# Tuning a minibinder against a cold shock-like protein

The starting design is a helical minibinder of 84 residues that rests its first and fourth helices against the cold shock-like protein of Thermotoga maritima.

Target sequence: MRGKVKWFDSKKGYGFITKDEGGDVFVHWSAIEMEGFKTLKEGQVVEFEIQEGKKGPQAAHVKVVE

Starting binder sequence: SRKEREELEDLAQQLIQQILGLMAKGKRRKALRTVRKLRRAVRRLGGISPEKVRNVRSAVRRGNKKALNDAAPDLAEKIEEVMQ

In silico complex, binder last:
């Protein structure tokens, strides 16, 4: 599925993605598929999956697409 | 205390990301020094197999970015698990 990064705190390593279908989903840096330091910026378009995490649903296999 | 554990979690997560960044810049020696800090922080958190940090260290020592990109998120996920 696709969404836009709502915010991401690179110091804390987490943030939220607003899904295109509506609603926010939590994202941790370890779910981001990129080389080196893993971070996101507000407004980035991402593709991702939702997995059941311990505190509810969270993003997985997050790829920046623009 | 819970606040102290949260600070250790934040530090450990930051150190893992620093290692990933340093290795992408080719700064392996600095990354190895950062692994030492990571090991100490992870030990203080407790509940994490020493193997998780050793996998990161081995990847850094050998310059194996692919192995690091597997080991680093694996350790980060375990850190999240022990913080419950």
């Amino acid at each position: 599925m696709r969404g836009k990064v709502k915010w991401f705190d690179s110091k804390k390593g987490y943030g939220f993605i607003t899904k295109d279908e509506g609603g926010d989903v939590f994202v941790h840096w370890s779910a981001i598929e990129m080389e080196g330091f893993k971070t996101l910026k507000e407004g980035q378009v991402v593709e991702f999956e939702i997995q059941e995490g311990k505190k509810g649903p969270q993003a997985a296999h997050v790829k920046v697409v623009e | 205390s819970r606040k102290e554990r949260e600070e250790l979690e934040d530090l450990a997560q930051q150190l893992i990301q620093q290692i990933l960044g340093l290795m992408a810049k080719g700064k392996r020696r600095k990354a190895l020094r950062t692994v030492r800090k990571l090991r100490r922080a992870v030990r203080r958190l407790g509940g994490i197999s020493p193997e998780k940090v050793r996998n990161v260290r081995s990847a850094v020592r050998r310059g194996n970015k692919k192995a690091l990109n597997d080991a680093a998120p694996d350790l980060a996920e375990k850190i999240e698990e022990v913080m419950q």

The binder's Q13, I16, Q17 and L20 (helix 1) and A76 (helix 4) gather around the target's W29. Helix 1 also reaches two target loops, one bearing K11 and K12, the other G36, F37 and K38, while helix 4 meets the target's H28 and S30.

All structures and outcomes here are computed predictions, plausible but untested by experiment. Each variant is built on and compared with the reference, the best design so far.

## 1. E80→M

Binder E80, in helix 4, lies against the target's strand residue H28 and hydrogen-bonds to it. Is binding enhanced by E80→M?

Prediction: Yes, enhanced. Methionine still leans on H28, though the hydrogen bond is gone, as is one between binder N69 and target K38. A flexible nonpolar chain may suit this ring better than a carboxylate, which is costly to strip of water. This variant becomes the reference.

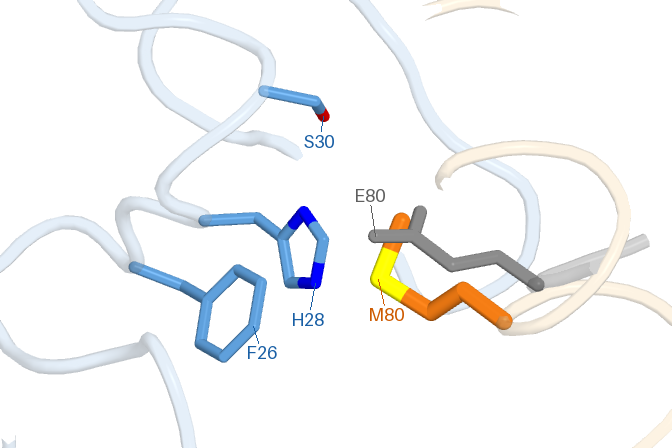
E80→M beside target F26, H28 and S30, with the old side chain gray, the new one orange and target residues blue. The close-ups each come from a single predicted structure, whose polar contacts are dashed; only those that persist from model to model count as bonds in the text.

## 2. G21→S + M80→Y

Binder G21, in helix 1, grazes target G36 and F37, while M80 rests on target H28. Is binding impaired by G21→S + M80→Y?

Prediction: Yes, impaired. Tyrosine reaches target F26 as well as H28, and serine remains marginal. Target K54 gains a salt bridge to binder E81 but sits near the like-charged binder K78, and binder Q14 loses its hydrogen bond to the target backbone. The rigid ring may shift the fit, though either mutation could be responsible. Neither is kept.

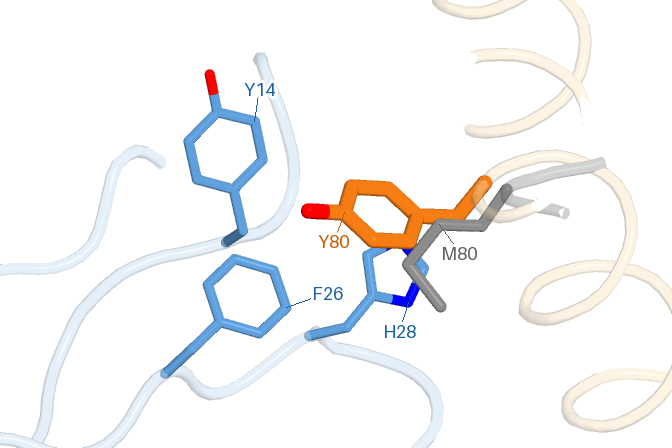
M80→Y with target Y14, F26 and H28.

## 3. Q13→Y + P73→S

Binder Q13 hydrogen-bonds to target W29, and P73, in helix 4, sits against target S30. Would Q13→Y + P73→S make a stronger or a weaker candidate for binding?

Prediction: Much weaker, it seems. The binder has no reliable placement, so its new contacts cannot be read. Tyrosine may be too bulky beside W29, but this pair does not separate that from the loss of proline. The reference stands.

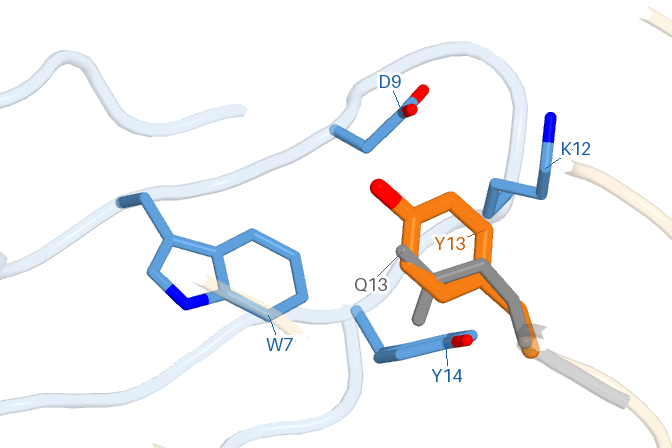
Q13→Y with target W7, D9, K12 and Y14, the old binder overlaid on the new pose.

## 4. Q13→D

Binder Q13, the hydrogen-bond partner of target W29, now changes alone. How would you characterise the impact of Q13→D on the bound state?

Prediction: Its stability is essentially unaltered. Aspartate lies against W29 and hydrogen-bonds to both it and target H28. However, binder D10 loses its salt bridge to target K12, and binder Q14 its bond to the backbone of target K11. Gains and losses plausibly cancel, and Q13 stays.

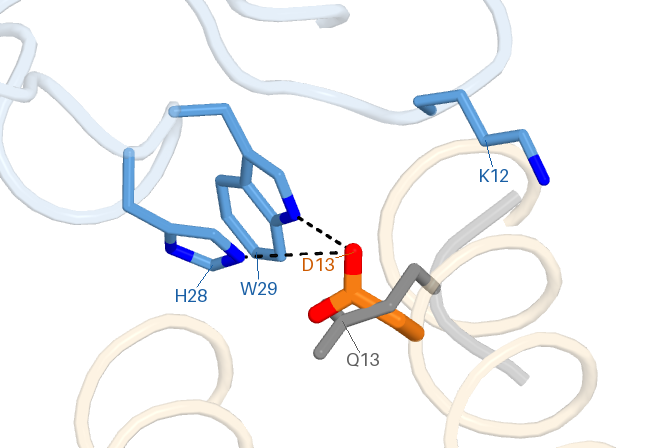
Q13→D with target K12, H28 and W29.

## 5. Q13→W

The same binder glutamine, bonded to target W29, gives way to the largest side chain. Can Q13→W out-bind the reference?

Prediction: No, it falls far short. Again no dependable bound arrangement emerges, this time from a single mutation. Alongside the tyrosine and aspartate results, this suggests that position 13 has room for a modest polar group but not an aromatic ring. The mutation is dropped.

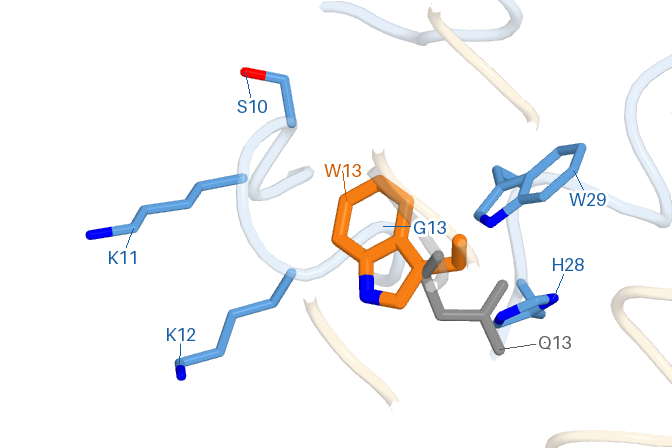
Q13→W with target S10, K11, K12, G13, H28 and W29.

## 6. Q17→N + Q18→T

Binder Q17 nestles among target W29, F37 and K38, hydrogen-bonding to the K38 backbone. Its neighbour Q18 only brushes F37. Is binding enhanced by Q17→N + Q18→T?

Prediction: Yes, enhanced. Both new residues keep the old contacts, while binder Q14 loses its backbone bond to target K11 and binder P73 eases off target S30. The contacts do not explain the gain. Asparagine may hold the same site with less flexibility to give up, but threonine could also contribute. Both enter the reference.

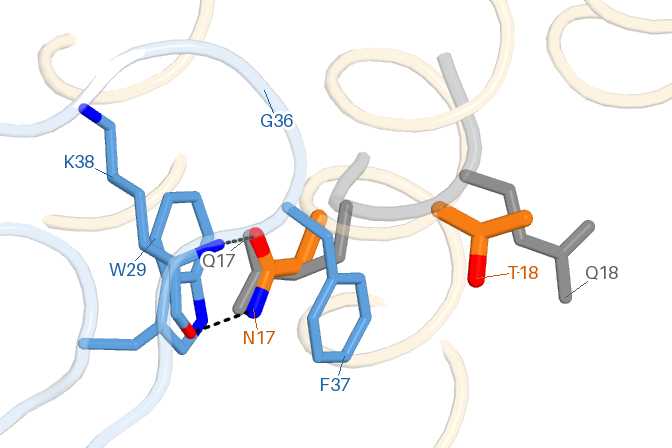
Q17→N + Q18→T with target W29, G36, F37 and K38.

## 7. A24→N + A76→L

Binder A24, in helix 1, just reaches target G36, and A76 lies against target W29. Is binding impaired by A24→N + A76→L?

Prediction: Yes, severely impaired. Asparagine settles on G36, and leucine touches target W29 and S30. Helix 1 finds new hydrogen bonds, but binder Q13 loses its bond to W29, L20 its packing there, and D10 its salt bridge. Leucine may crowd the cluster around W29, although its effect is not isolated. Both alanines stay.

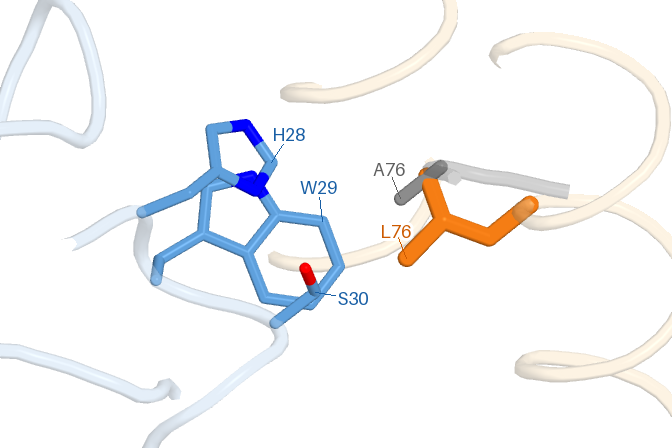
A76→L with target H28, W29 and S30.

## 8. T18→S + K78→R

Binder T18 skims target F37, while K78, in helix 4, has no lasting target contact. Would T18→S + K78→R make a stronger or a weaker candidate for binding?

Prediction: Slightly stronger, it seems. Serine keeps a hydroxyl at the edge of F37, and arginine keeps the positive charge without finding a steady partner. The contacts offer no reason for this small gain. Both mutations are carried forward.

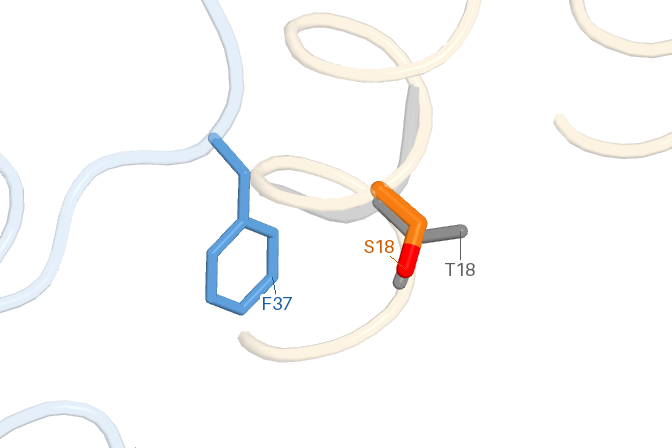
T18→S beside target F37.

## 9. Q14→F

In the reference, binder Q14, in helix 1, makes only glancing contact with target K11. How would you characterise the impact of Q14→F on the bound state?

Prediction: The bound state is stabilised. Phenylalanine lies against target K11 and F37, spanning two loops. Lysine's hydrocarbon stem and the aromatic F37 probably offer a nonpolar surface that glutamine leaves underused. This variant becomes the reference.

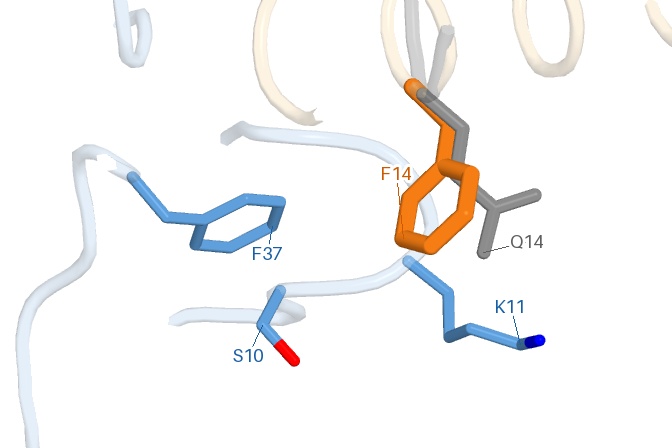
Q14→F with target S10, K11 and F37.

## 10. N17→Q + G21→A

Binder N17 contacts target W29, F37 and K38 and bonds to the K38 backbone, while G21 grazes target G36 and F37. Can N17→Q + G21→A out-bind the reference?

Prediction: No, it falls far short. Both positions keep their partners, and new contacts include a salt bridge from binder K65 to target E35, but binder F14 leaves target K11. Added bulk facing the F37 loop may displace helix 1, with each mutation's share unknown. Neither is kept.

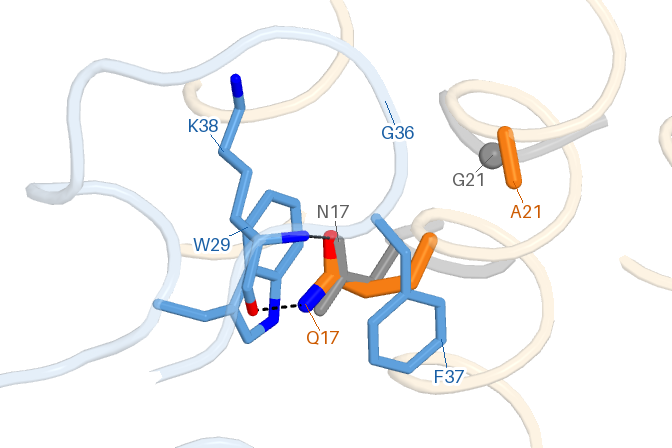
N17→Q + G21→A with target W29, G36, F37 and K38.

## 11. N69→D + P73→K

In binder helix 4, N69 and P73 lightly touch target E35 and S30, respectively. Is binding enhanced by N69→D + P73→K?

Prediction: No, essentially unaltered. Aspartate has no steady partner and lysine only brushes S30, although binder K65 gains a salt bridge to E35. Both positions seem peripheral enough to accept a charge. The reference is unchanged.

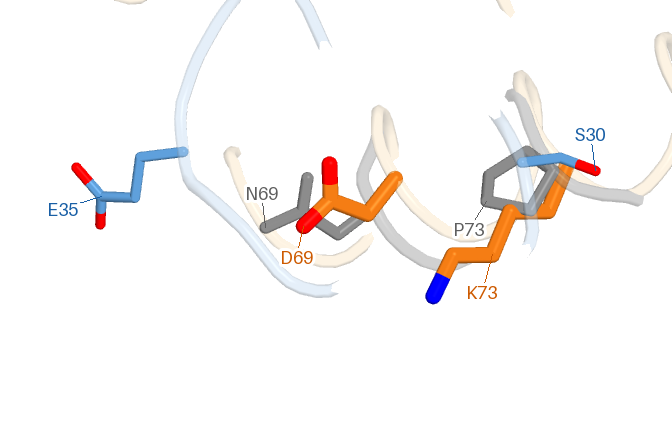
N69→D + P73→K with target S30 and E35.

## 12. N64→D + N69→D

Binder N64 sits in a loop with no regular target contact, and N69 just reaches target E35. Is binding impaired by N64→D + N69→D?

Prediction: No, it's preserved. D64 remains unengaged, while D69 comes near the likewise negative E35. Water at the interface rim may soften that repulsion. Neither mutation is adopted.

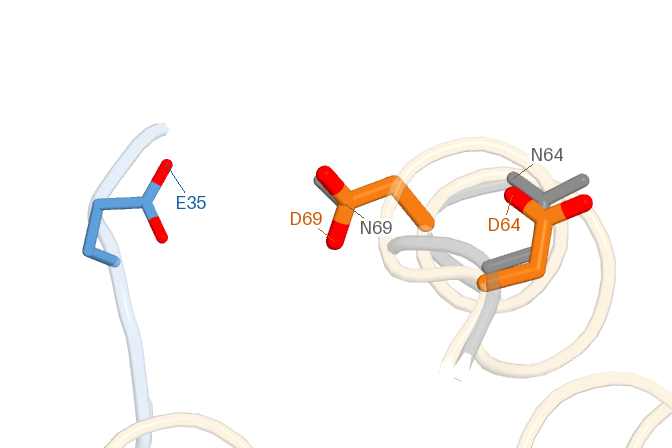
N64→D + N69→D with target E35.

## 13. N17→Q + A24→H

Binder N17 sits among target W29, F37 and K38, and A24 skims target G36. Would N17→Q + A24→H make a stronger or a weaker candidate for binding?

Prediction: Weaker, it seems. Glutamine retains asparagine's contacts, and histidine rests on target E35 and G36. Despite new contacts with target K54 and K55, binder L20 comes off target K38, and F14 again leaves target K11. That repeated loss points toward the longer glutamine, though it is never tested alone. The reference stands.

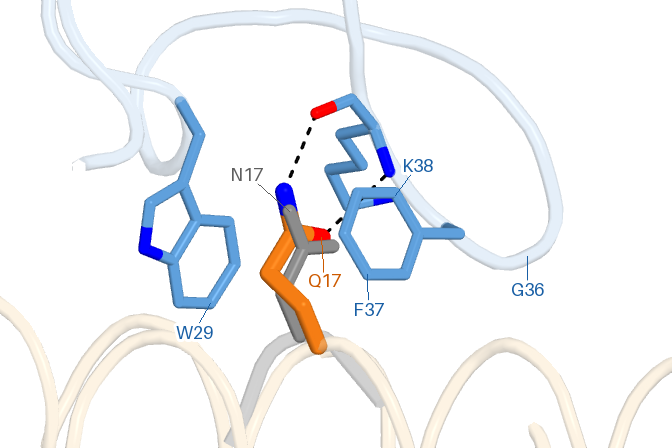
N17→Q with target W29, G36, F37 and K38.

## 14. I16→A

Binder I16 belongs to the cluster packed around target W29. How would you characterise the impact of I16→A on the bound state?

Prediction: Its stability is about the same. Alanine still touches W29, binder P73 returns to target S30, and binder N69 and Q84 hydrogen-bond to target K38 and K55, respectively. Isoleucine's bulk may be dispensable, or these contacts may compensate. I16 stays.

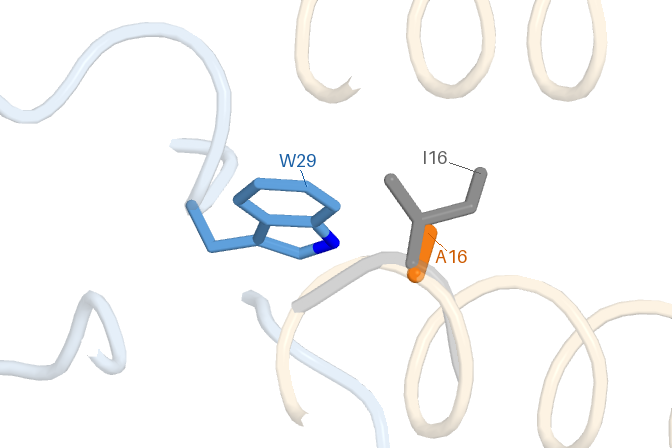
I16→A beside target W29.

## The resulting design

The best design is variant 8 with the mutation of variant 9 added. Relative to the start it carries Q14→F + Q17→N + Q18→S + K78→R + E80→M, and it is predicted to be a far better binder, with a confidently modelled interface.

Final binder sequence: SRKEREELEDLAQFLINSILGLMAKGKRRKALRTVRKLRRAVRRLGGISPEKVRNVRSAVRRGNKKALNDAAPDLAERIMEVMQ

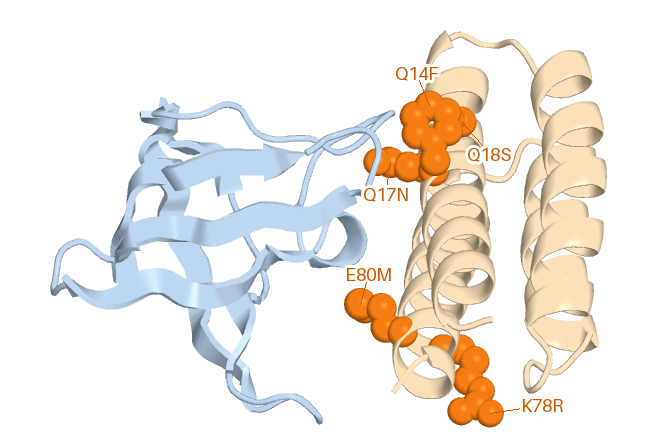
The final complex, with the target pale blue, the binder pale orange and side chains that differ from the start as orange spheres.

## What this target wants

The predictions favor a close fit around target W29, with nonpolar side chains at binder positions 16, 20 and 76 and a modest polar one at 13. Their clearest gains, each from a single mutation, come from methionine at 80 against target H28 and phenylalanine at 14 against target K11 and F37. On paired evidence, they also favor asparagine at 17, bonded to the backbone of target K38.

Binder positions 64, 69 and 73 appear tolerant, and 16 accepts alanine. The predictions argue against aromatic rings at 13 and, less certainly because these mutations come in pairs, against tyrosine at 80 or larger side chains at 21, 24 and 76. Extra contacts at the rim do not appear to make up for disturbing the hold of helix 1.